# Antibody substitutions at a charged surface of Hfq

The site on the RNA chaperone Hfq from Desulfomonile tiedjei posed a problem of mixed chemistry. Acidic and basic side chains lay close together among prolines and small nonpolar residues, so a charge that suited one neighbor could repel the next. The antibody Fv designs described here were never made or assayed, and all structures and binding effects were computed.

Target sequence: MPKTHFNIQDQFLNQVRKARIEVEVLLLSGDSIKGYVRSFDSFCIIIEDHDDIKLVYKHALSLIRAAEPGAKIPGLV

Starting heavy (VH) and light (VL) chains: VH: QVQLVQSGAEVKKPGASVKVSCKASGYTFTSYTIHWVRQAPGQGLEWIGKIRPEDGKAHFNQKFEDRATLTVDRSTSTVYMELSSLRSEDTAVYYCAKLPTGDNDYWGQGTTVTVSS VL: DIQMTQSPSSLSASVGDRVTITCRTSGNDDDPVAWYQQKPGKAPKLLIYNTYYLADAVPSRFSGSGSGTDYTLTISSLQPEDFATYYCQHNELSVYTFGGGTKVEIK

Modelled complex:
């Protein structure tokens, strides 16, 4: 019964990372940050914006979107 | 409609600086990065750098990092590219562009910079 | 630093020919590649984004392919308006690199 399982969260994060798509991360505080997904695990995302590197806790964010309107994220199921 | 309108042609002597403007219209200026690309006569395209107008953060091709400056004036929706210590090999057409991660790109008309002694 | 090696630097072809242009990157596998067309005296125009996908209003005779470090632009049946210079472009962590260009000329 076990099969290859798509994790929607991981799929999204991998696709924006691979496609070099700048993202905007909206925090529960109402603040937002922009940058590129460098890496991530089950709890955290590393967002890099030139020499500005941030560790973002997944439970502290509201949503992640492409930073530029109309950007295409290939390969989403 | 999206437009990028650049300042006019420049003639400079070696050692001078040039500052090219790129005025954006027809879209939300702060939502999109502006790139600068040049093309010497008979040569290919060369990426200079980019700037995010929202916060003014810029990235550069390593070749230009010491001589290029990108700035933004949000009140006029204008990006500026300044290149210092000019040499004859800097003679080129300089373009500003909205380069996409999707299916649309927009380019300025180009600005010819001629560096001659 | 990423290098983009584009070949050939020029080619001559007739209307109706199949044309293939290649780029090789020195960068990471499966990074996105874009293709641009430029006619004399004009700014470049996007043809292909993210390796495979046609830009808006680009004819279906254009196609992109590739994987790893090797990428191709194909024109299945060359038309008179396709005589131009073509550039590949690679993006790695916000740094953009163009290939050297391929001039497609009338034979």
């Amino acid at each position: 019964m076990p099969k290859t399982h798509f994790n929607i969260q991981d799929q999204f994060l991998n696709q924006v990372r691979k496609a070099r798509i700048e993202v905007e991360v909206l925090l529960l505080s109402g603040d937002s940050i922009k940058g590129y997904v460098r890496s991530f695990d089950s709890f955290c995302i590393i967002i890099e914006d030139h020499d500005d590197i941030k560790l973002v806790y997944k439970h502290a964010l509201s949503l992640i979107r492409a930073a530029e309107p109309g950007a295409k994220i290939p390969g989403l199921v | 409609q999206v437009q990028l309108v650049q300042s006019g042609a420049e003639v400079k002597k070696p050692g001078a600086s040039v500052k090219v403007s790129c005025k954006a219209s027809g879209y939300t200026f702060t939502s999109y990065t502006i790139h600068w690309v040049r093309q010497a006569p008979g040569q290919g395209l060369e990426w200079i750098g980019k700037i995010r107008p929202e916060d003014g953060k810029a990235h550069f091709n390593q070749k230009f990092e010491d001589r290029a400056t990108l700035t933004v004036d949000r009140s006029t929706s204008t990006v500026y590219m300044e290149l210092s210590s000019l040499r004859s090999e800097d003679t080129a057409v300089y373009y500003c562009a909205k380069l996409p991660t999707g299916d649309n790109d927009y380019w300025g008309q180009g600005t010819t910079v001629t560096v001659s002694s | 630093d990423i290098q983009m090696t584009q070949s050939p630097s020029s080619l001559s072809a007739s209307v109706g020919d199949r044309v293939t242009i290649t780029c090789r990157t020195s960068g990471n596998d499966d990074d996105p590649v874009a293709w641009y067309q430029q006619k004399p005296g004009k700014a470049p125009k996007l043809l292909i984004y993210n390796t495979y996908y046609l830009a808006d209003a680009v004819p279906s005779r254009f196609s992109g392919s590739g994987s790893g470090t090797d990428y191709t632009l194909t024109i299945s049946s060359l038309q008179p308006e396709d005589f131009a210079t073509y550039y590949c472009q690679h993006n790695e962590l916000s740094v953009y690199t163009f290939g050297g260009g391929t001039k497609v000329e009338i034979k």

Numbering runs sequentially along each chain. Antibody residues are marked heavy or light, and each variant was built on and compared with the working design, the best found up to that point.

## Loops of both chains

Variant 1 combined heavy R52G + light N50L + light L93I. Heavy R52 had formed salt bridges with target E22 and D49 and lain against target K34, light N50 had touched target P74, and light L93 had grazed target R20. Predicted affinity was far lower, and no reliable binding pose emerged. Removing an arginine that paired with two acids was a plausible cause, although the substitutions were not separated.

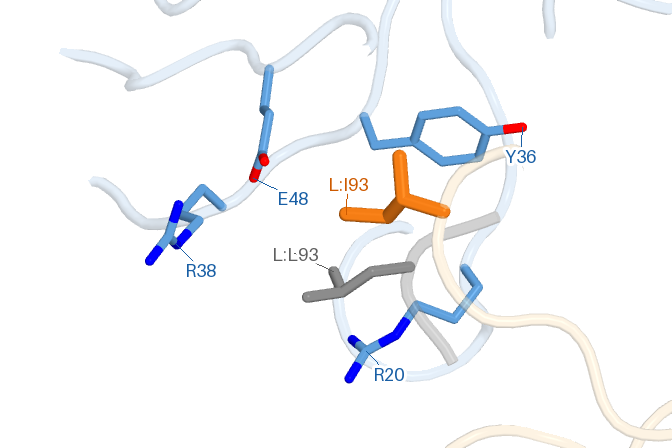
Light L93I near target R20, Y36, R38 and E48, with the old side chain gray, the new one orange and target residues blue. The close-ups each come from a single predicted structure, whose polar contacts are dashed; the description keeps to bonds found in a majority of the models.

In variant 2, heavy K50W + light P32W replaced a lysine hydrogen-bonded to target Y36 and a proline resting on target A19 and R20. The pair was predicted to destabilize the complex severely. The antibody could not be placed with confidence, perhaps because one or both tryptophans were too bulky.

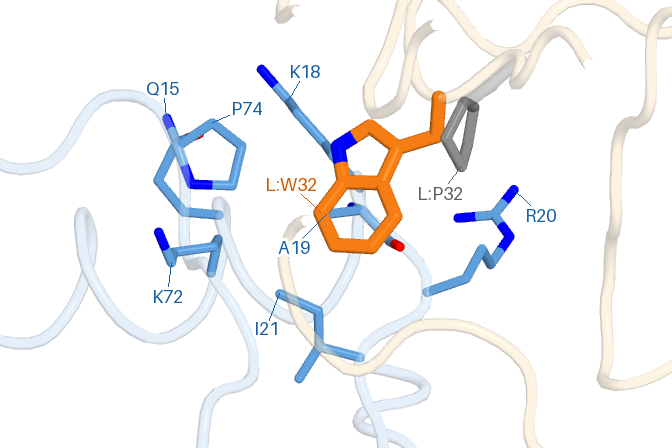
Light P32W, overlaid on the working design's pose, near target K18, A19, R20 and I21.

Variant 3 carried heavy S31D + T33Y in CDR-H1, where the serine had touched target P69 and the threonine's backbone had hydrogen-bonded to target E68. It was a better predicted binder and became the working design. Both contacts survived, and heavy Y33 also lay against target E22 and hydrogen-bonded to it. The tyrosine's longer reach offered a likely explanation, though the aspartate may have contributed.

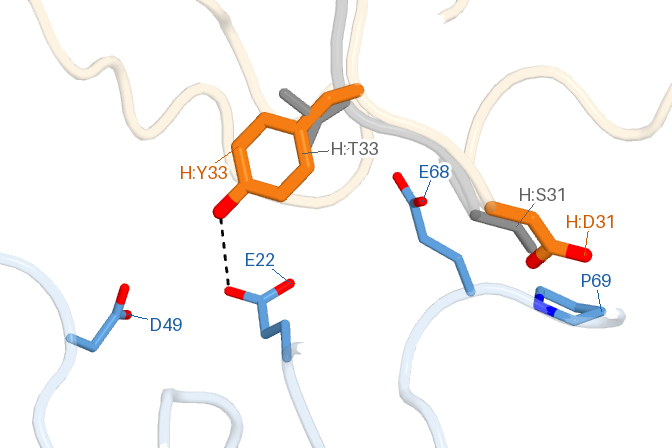
Heavy S31D + T33Y with target E22, D49, E68 and P69.

## The CDR3 loops

Light N91D, in variant 4, put an acid in place of a CDR-L3 asparagine that only brushed target R20. This was expected to hurt binding. The aspartate found no lasting partner, and heavy K50 lost its hydrogen bond to target Y36. An unpaired charge may have been costly to hold near the interface.

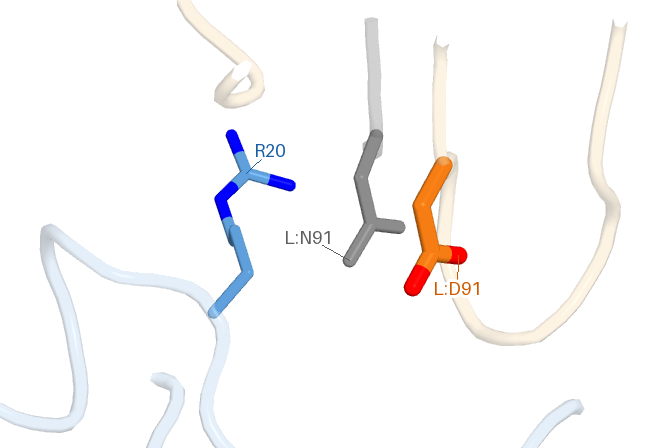
Light N91D beside target R20.

Variant 5 introduced heavy T101F in CDR-H3. The threonine had touched target I21 and shared a backbone hydrogen bond with target K72. The substitution was predicted to be neutral and was not kept. The ring contacted target A19, I21, K72 and P74, but the backbone bond disappeared and light Y49 lost contact with target K72, so gains and losses probably cancelled.

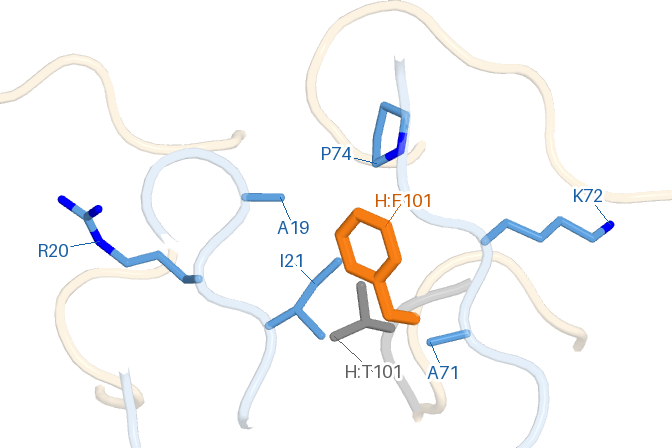
Heavy T101F among target A19, I21, K72 and P74.

## Heavy CDR-H1 and CDR-H2

Heavy D31G + Y32M made up variant 6. Both original residues had rested on target P69, and heavy Y32 had also touched target E68 and hydrogen-bonded to the backbone of target P69. The change was predicted to be strongly deleterious, leaving no dependable pose. Methionine lacks both ring and hydroxyl, and glycine may have loosened the loop, but their effects could not be distinguished.

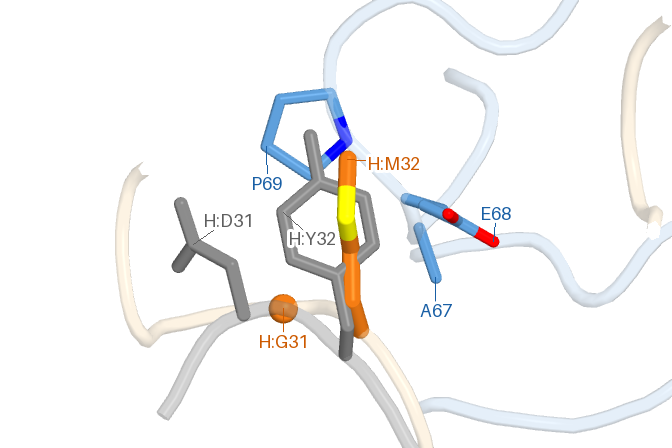
Heavy D31G + Y32M near target A67, E68 and P69.

Variant 7 changed the same tyrosine alone, through heavy Y32H. Predicted affinity fell. Histidine still lay against target E68 and P69, but hydrogen-bonded to the glutamate instead of the proline backbone. At target K72, heavy D103 gained a salt bridge while light Y49 lost contact. The shorter ring probably could not reproduce the tyrosine's hold on the backbone.

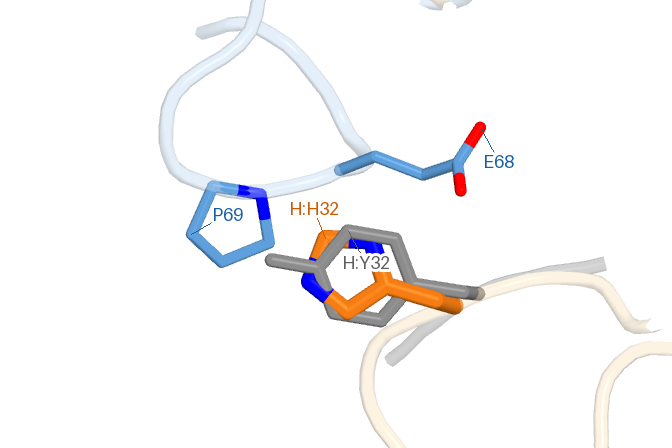
Heavy Y32H with target E68 and P69.

In variant 8, heavy R52N alone replaced the arginine bridging target E22 and D49. The result was a far poorer predicted binder with no credible pose. Asparagine is short and uncharged, which suggested that this acidic pair needed the arginine's reach, its charge, or both.

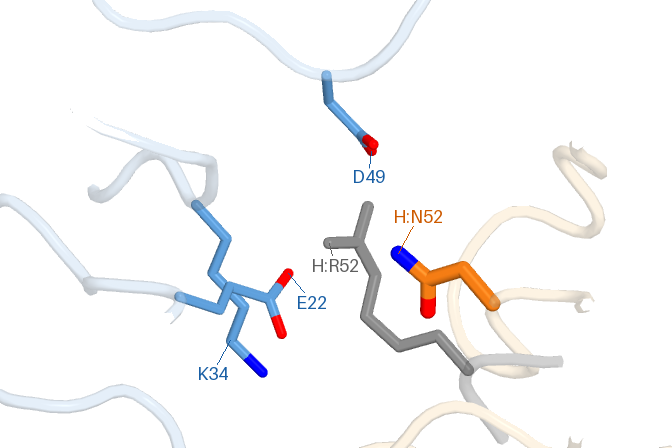
Heavy R52N near target E22, K34 and D49.

## Around target K72

Variant 9 carried heavy T101W, again replacing the threonine that contacted target I21 and the backbone of target K72. It was predicted to destabilize the complex. Tryptophan touched target I21 and hydrogen-bonded to the backbone of target A19, but heavy K57 lost packing and a backbone hydrogen bond at target D49, and light N50 left target P74. Since phenylalanine had been tolerated, the larger ring may have shifted the antibody's seating.

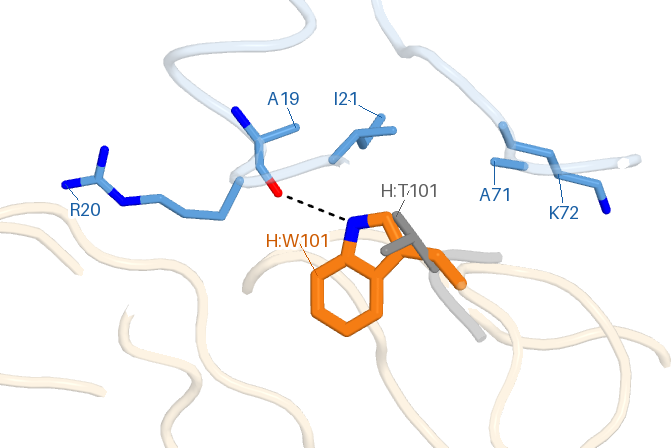
Heavy T101W near target A19, I21 and K72.

Light Y49L, in variant 10, replaced a framework tyrosine lying against target K72. This was expected to hurt binding. Leucine made no persistent contact, probably lacking the ring's reach toward the lysine. Farther away, heavy K57 lost the same contacts with target D49, heavy D55 moved near that like charge, and the heavy A58 backbone gained a hydrogen bond to target H50.

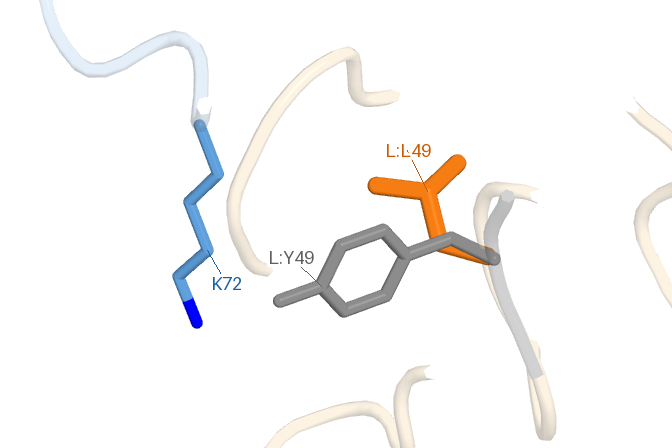
Light Y49L beside target K72.

## Around target R20 and the acidic residues

Variant 11 combined heavy H59K + heavy L99S + light L93I. Heavy H59 had rested on target H50, heavy L99 had no stable contact, and light L93 had grazed target R20 and E48. The set was predicted to be beneficial and was carried forward. Heavy S99 hydrogen-bonded to target E68 and light I93 settled against target R20, while heavy K59 only skimmed target H50. These gains apparently outweighed lost backbone bonds from heavy K57 and T101 and the approach of heavy D55 to target D49, but no single substitution could be credited.

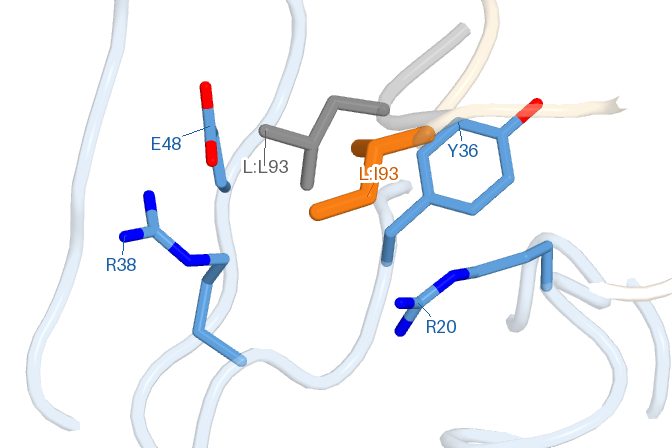
Light L93I with target R20, Y36, R38 and E48.

Variant 12 introduced light P32V at the proline touching target A19 and R20. Predicted affinity was essentially unchanged, and proline was retained. Valine, similarly small and nonpolar, kept both contacts. Light I93 gained contact with target R38, while light D31 lost its salt bridge to target R20.

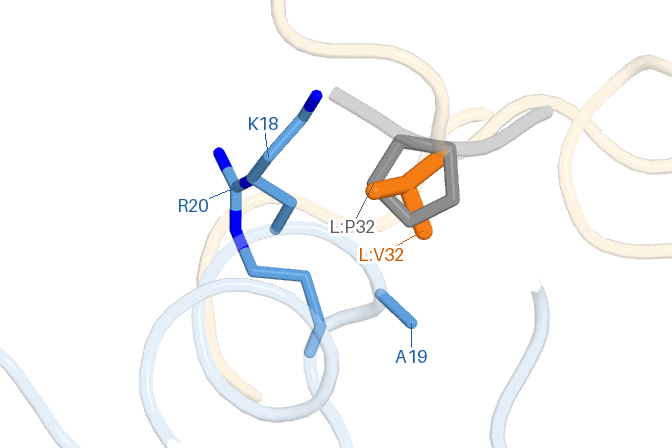
Light P32V near target K18, A19 and R20.

Heavy R52Y + light I93D, in variant 13, replaced the arginine paired with target E22 and D49 and the isoleucine against target R20. The variant was predicted to destabilize the complex greatly, and no trustworthy pose was obtained. Losing the arginine could have sufficed, as in variant 8, so the aspartate's effect remained unknown.

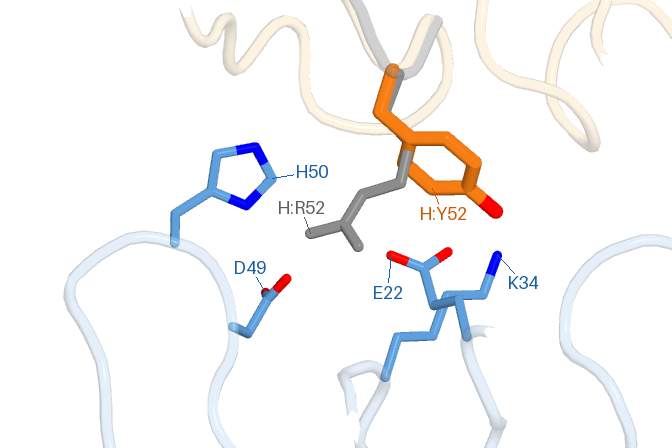
Heavy R52Y, overlaid on the working design's pose, near target E22, K34, D49 and H50.

Variant 14 carried light N91R, at an asparagine that now lay against target R20. It was expected to help binding and became the working design. The arginine hydrogen-bonded to the backbone of target A19. A long hydrogen-bond donor could plausibly reach a carbonyl that the short, acidic side chain of variant 4 could not engage.

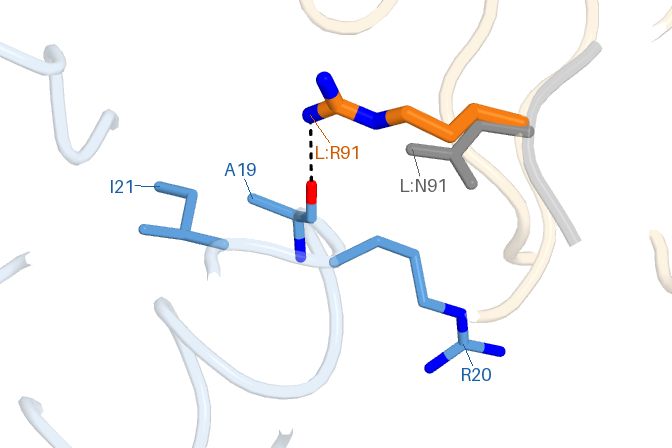
Light N91R with target A19, R20 and I21.

Variant 15 joined heavy T101Q + light P32V + light V33I. Heavy T101 had contacted target A71 and the backbone of target K72, light P32 had touched target A19 and R20, and light V33 had no steady partner. The combination was predicted to be neutral and was set aside. Glutamine hydrogen-bonded to target E68 and the backbone of target A71, and light I33 stayed clear of the target. Light V32 touched only target A19 and light D31 again lost its salt bridge, possibly offsetting the new bonds.

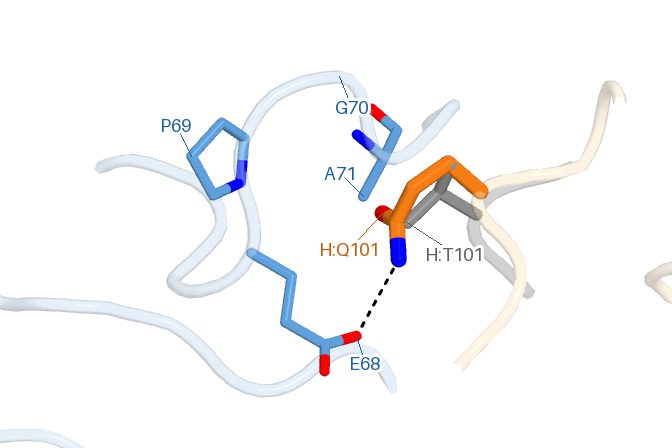
Heavy T101Q with target E68, P69, G70 and A71.

In variant 16, light E92G removed a glutamate that had only marginal contact with target R20. Predicted affinity rose, and the substitution was kept. Glycine remained equally marginal. Heavy K59 gained a salt bridge to target D51, while light R91 lost its bond to target A19 and light S94 left target Y36. The local contacts did not explain the gain; a small repositioning of the antibody was one possibility.

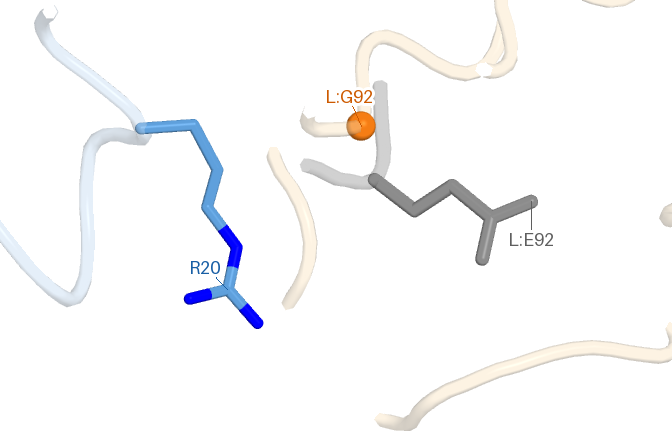
Light E92G beside target R20.

## What the predictions favor

Variant 16 was the best design overall and a far better predicted binder than the start, with a confidently modelled interface. It carried heavy S31D + T33Y + H59K + L99S and light N91R + E92G + L93I.

Final sequences: VH: QVQLVQSGAEVKKPGASVKVSCKASGYTFTDYYIHWVRQAPGQGLEWIGKIRPEDGKAKFNQKFEDRATLTVDRSTSTVYMELSSLRSEDTAVYYCAKSPTGDNDYWGQGTTVTVSS VL: DIQMTQSPSSLSASVGDRVTITCRTSGNDDDPVAWYQQKPGKAPKLLIYNTYYLADAVPSRFSGSGSGTDYTLTISSLQPEDFATYYCQHRGISVYTFGGGTKVEIK

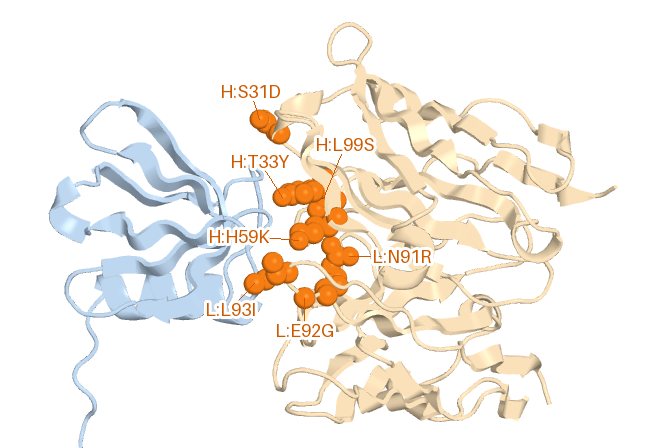
The final complex, with the target pale blue, the antibody pale orange and side chains differing from the start shown as orange spheres.

The predictions favored long basic side chains facing the target's acids, above all heavy R52 at target E22 and D49, with heavy K57 and K59 reaching target D49 and D51. Tyrosine was preferred at heavy 32, against target E68 and P69, and at light 49, against target K72. Heavy Y33 and S99, each introduced alongside other substitutions, supplied hydroxyls to target E22 and E68.

Near target A19 and R20, the modelled interface suited a small nonpolar residue at light 32, arginine at light 91, glycine at light 92 and, less certainly, isoleucine at light 93. The predictions argued against replacing heavy R52, shortening heavy Y32 or light Y49, and placing aspartate at light 91 or tryptophan at heavy 101. Extra contacts from heavy 101 brought no predicted gain, coming each time with losses elsewhere.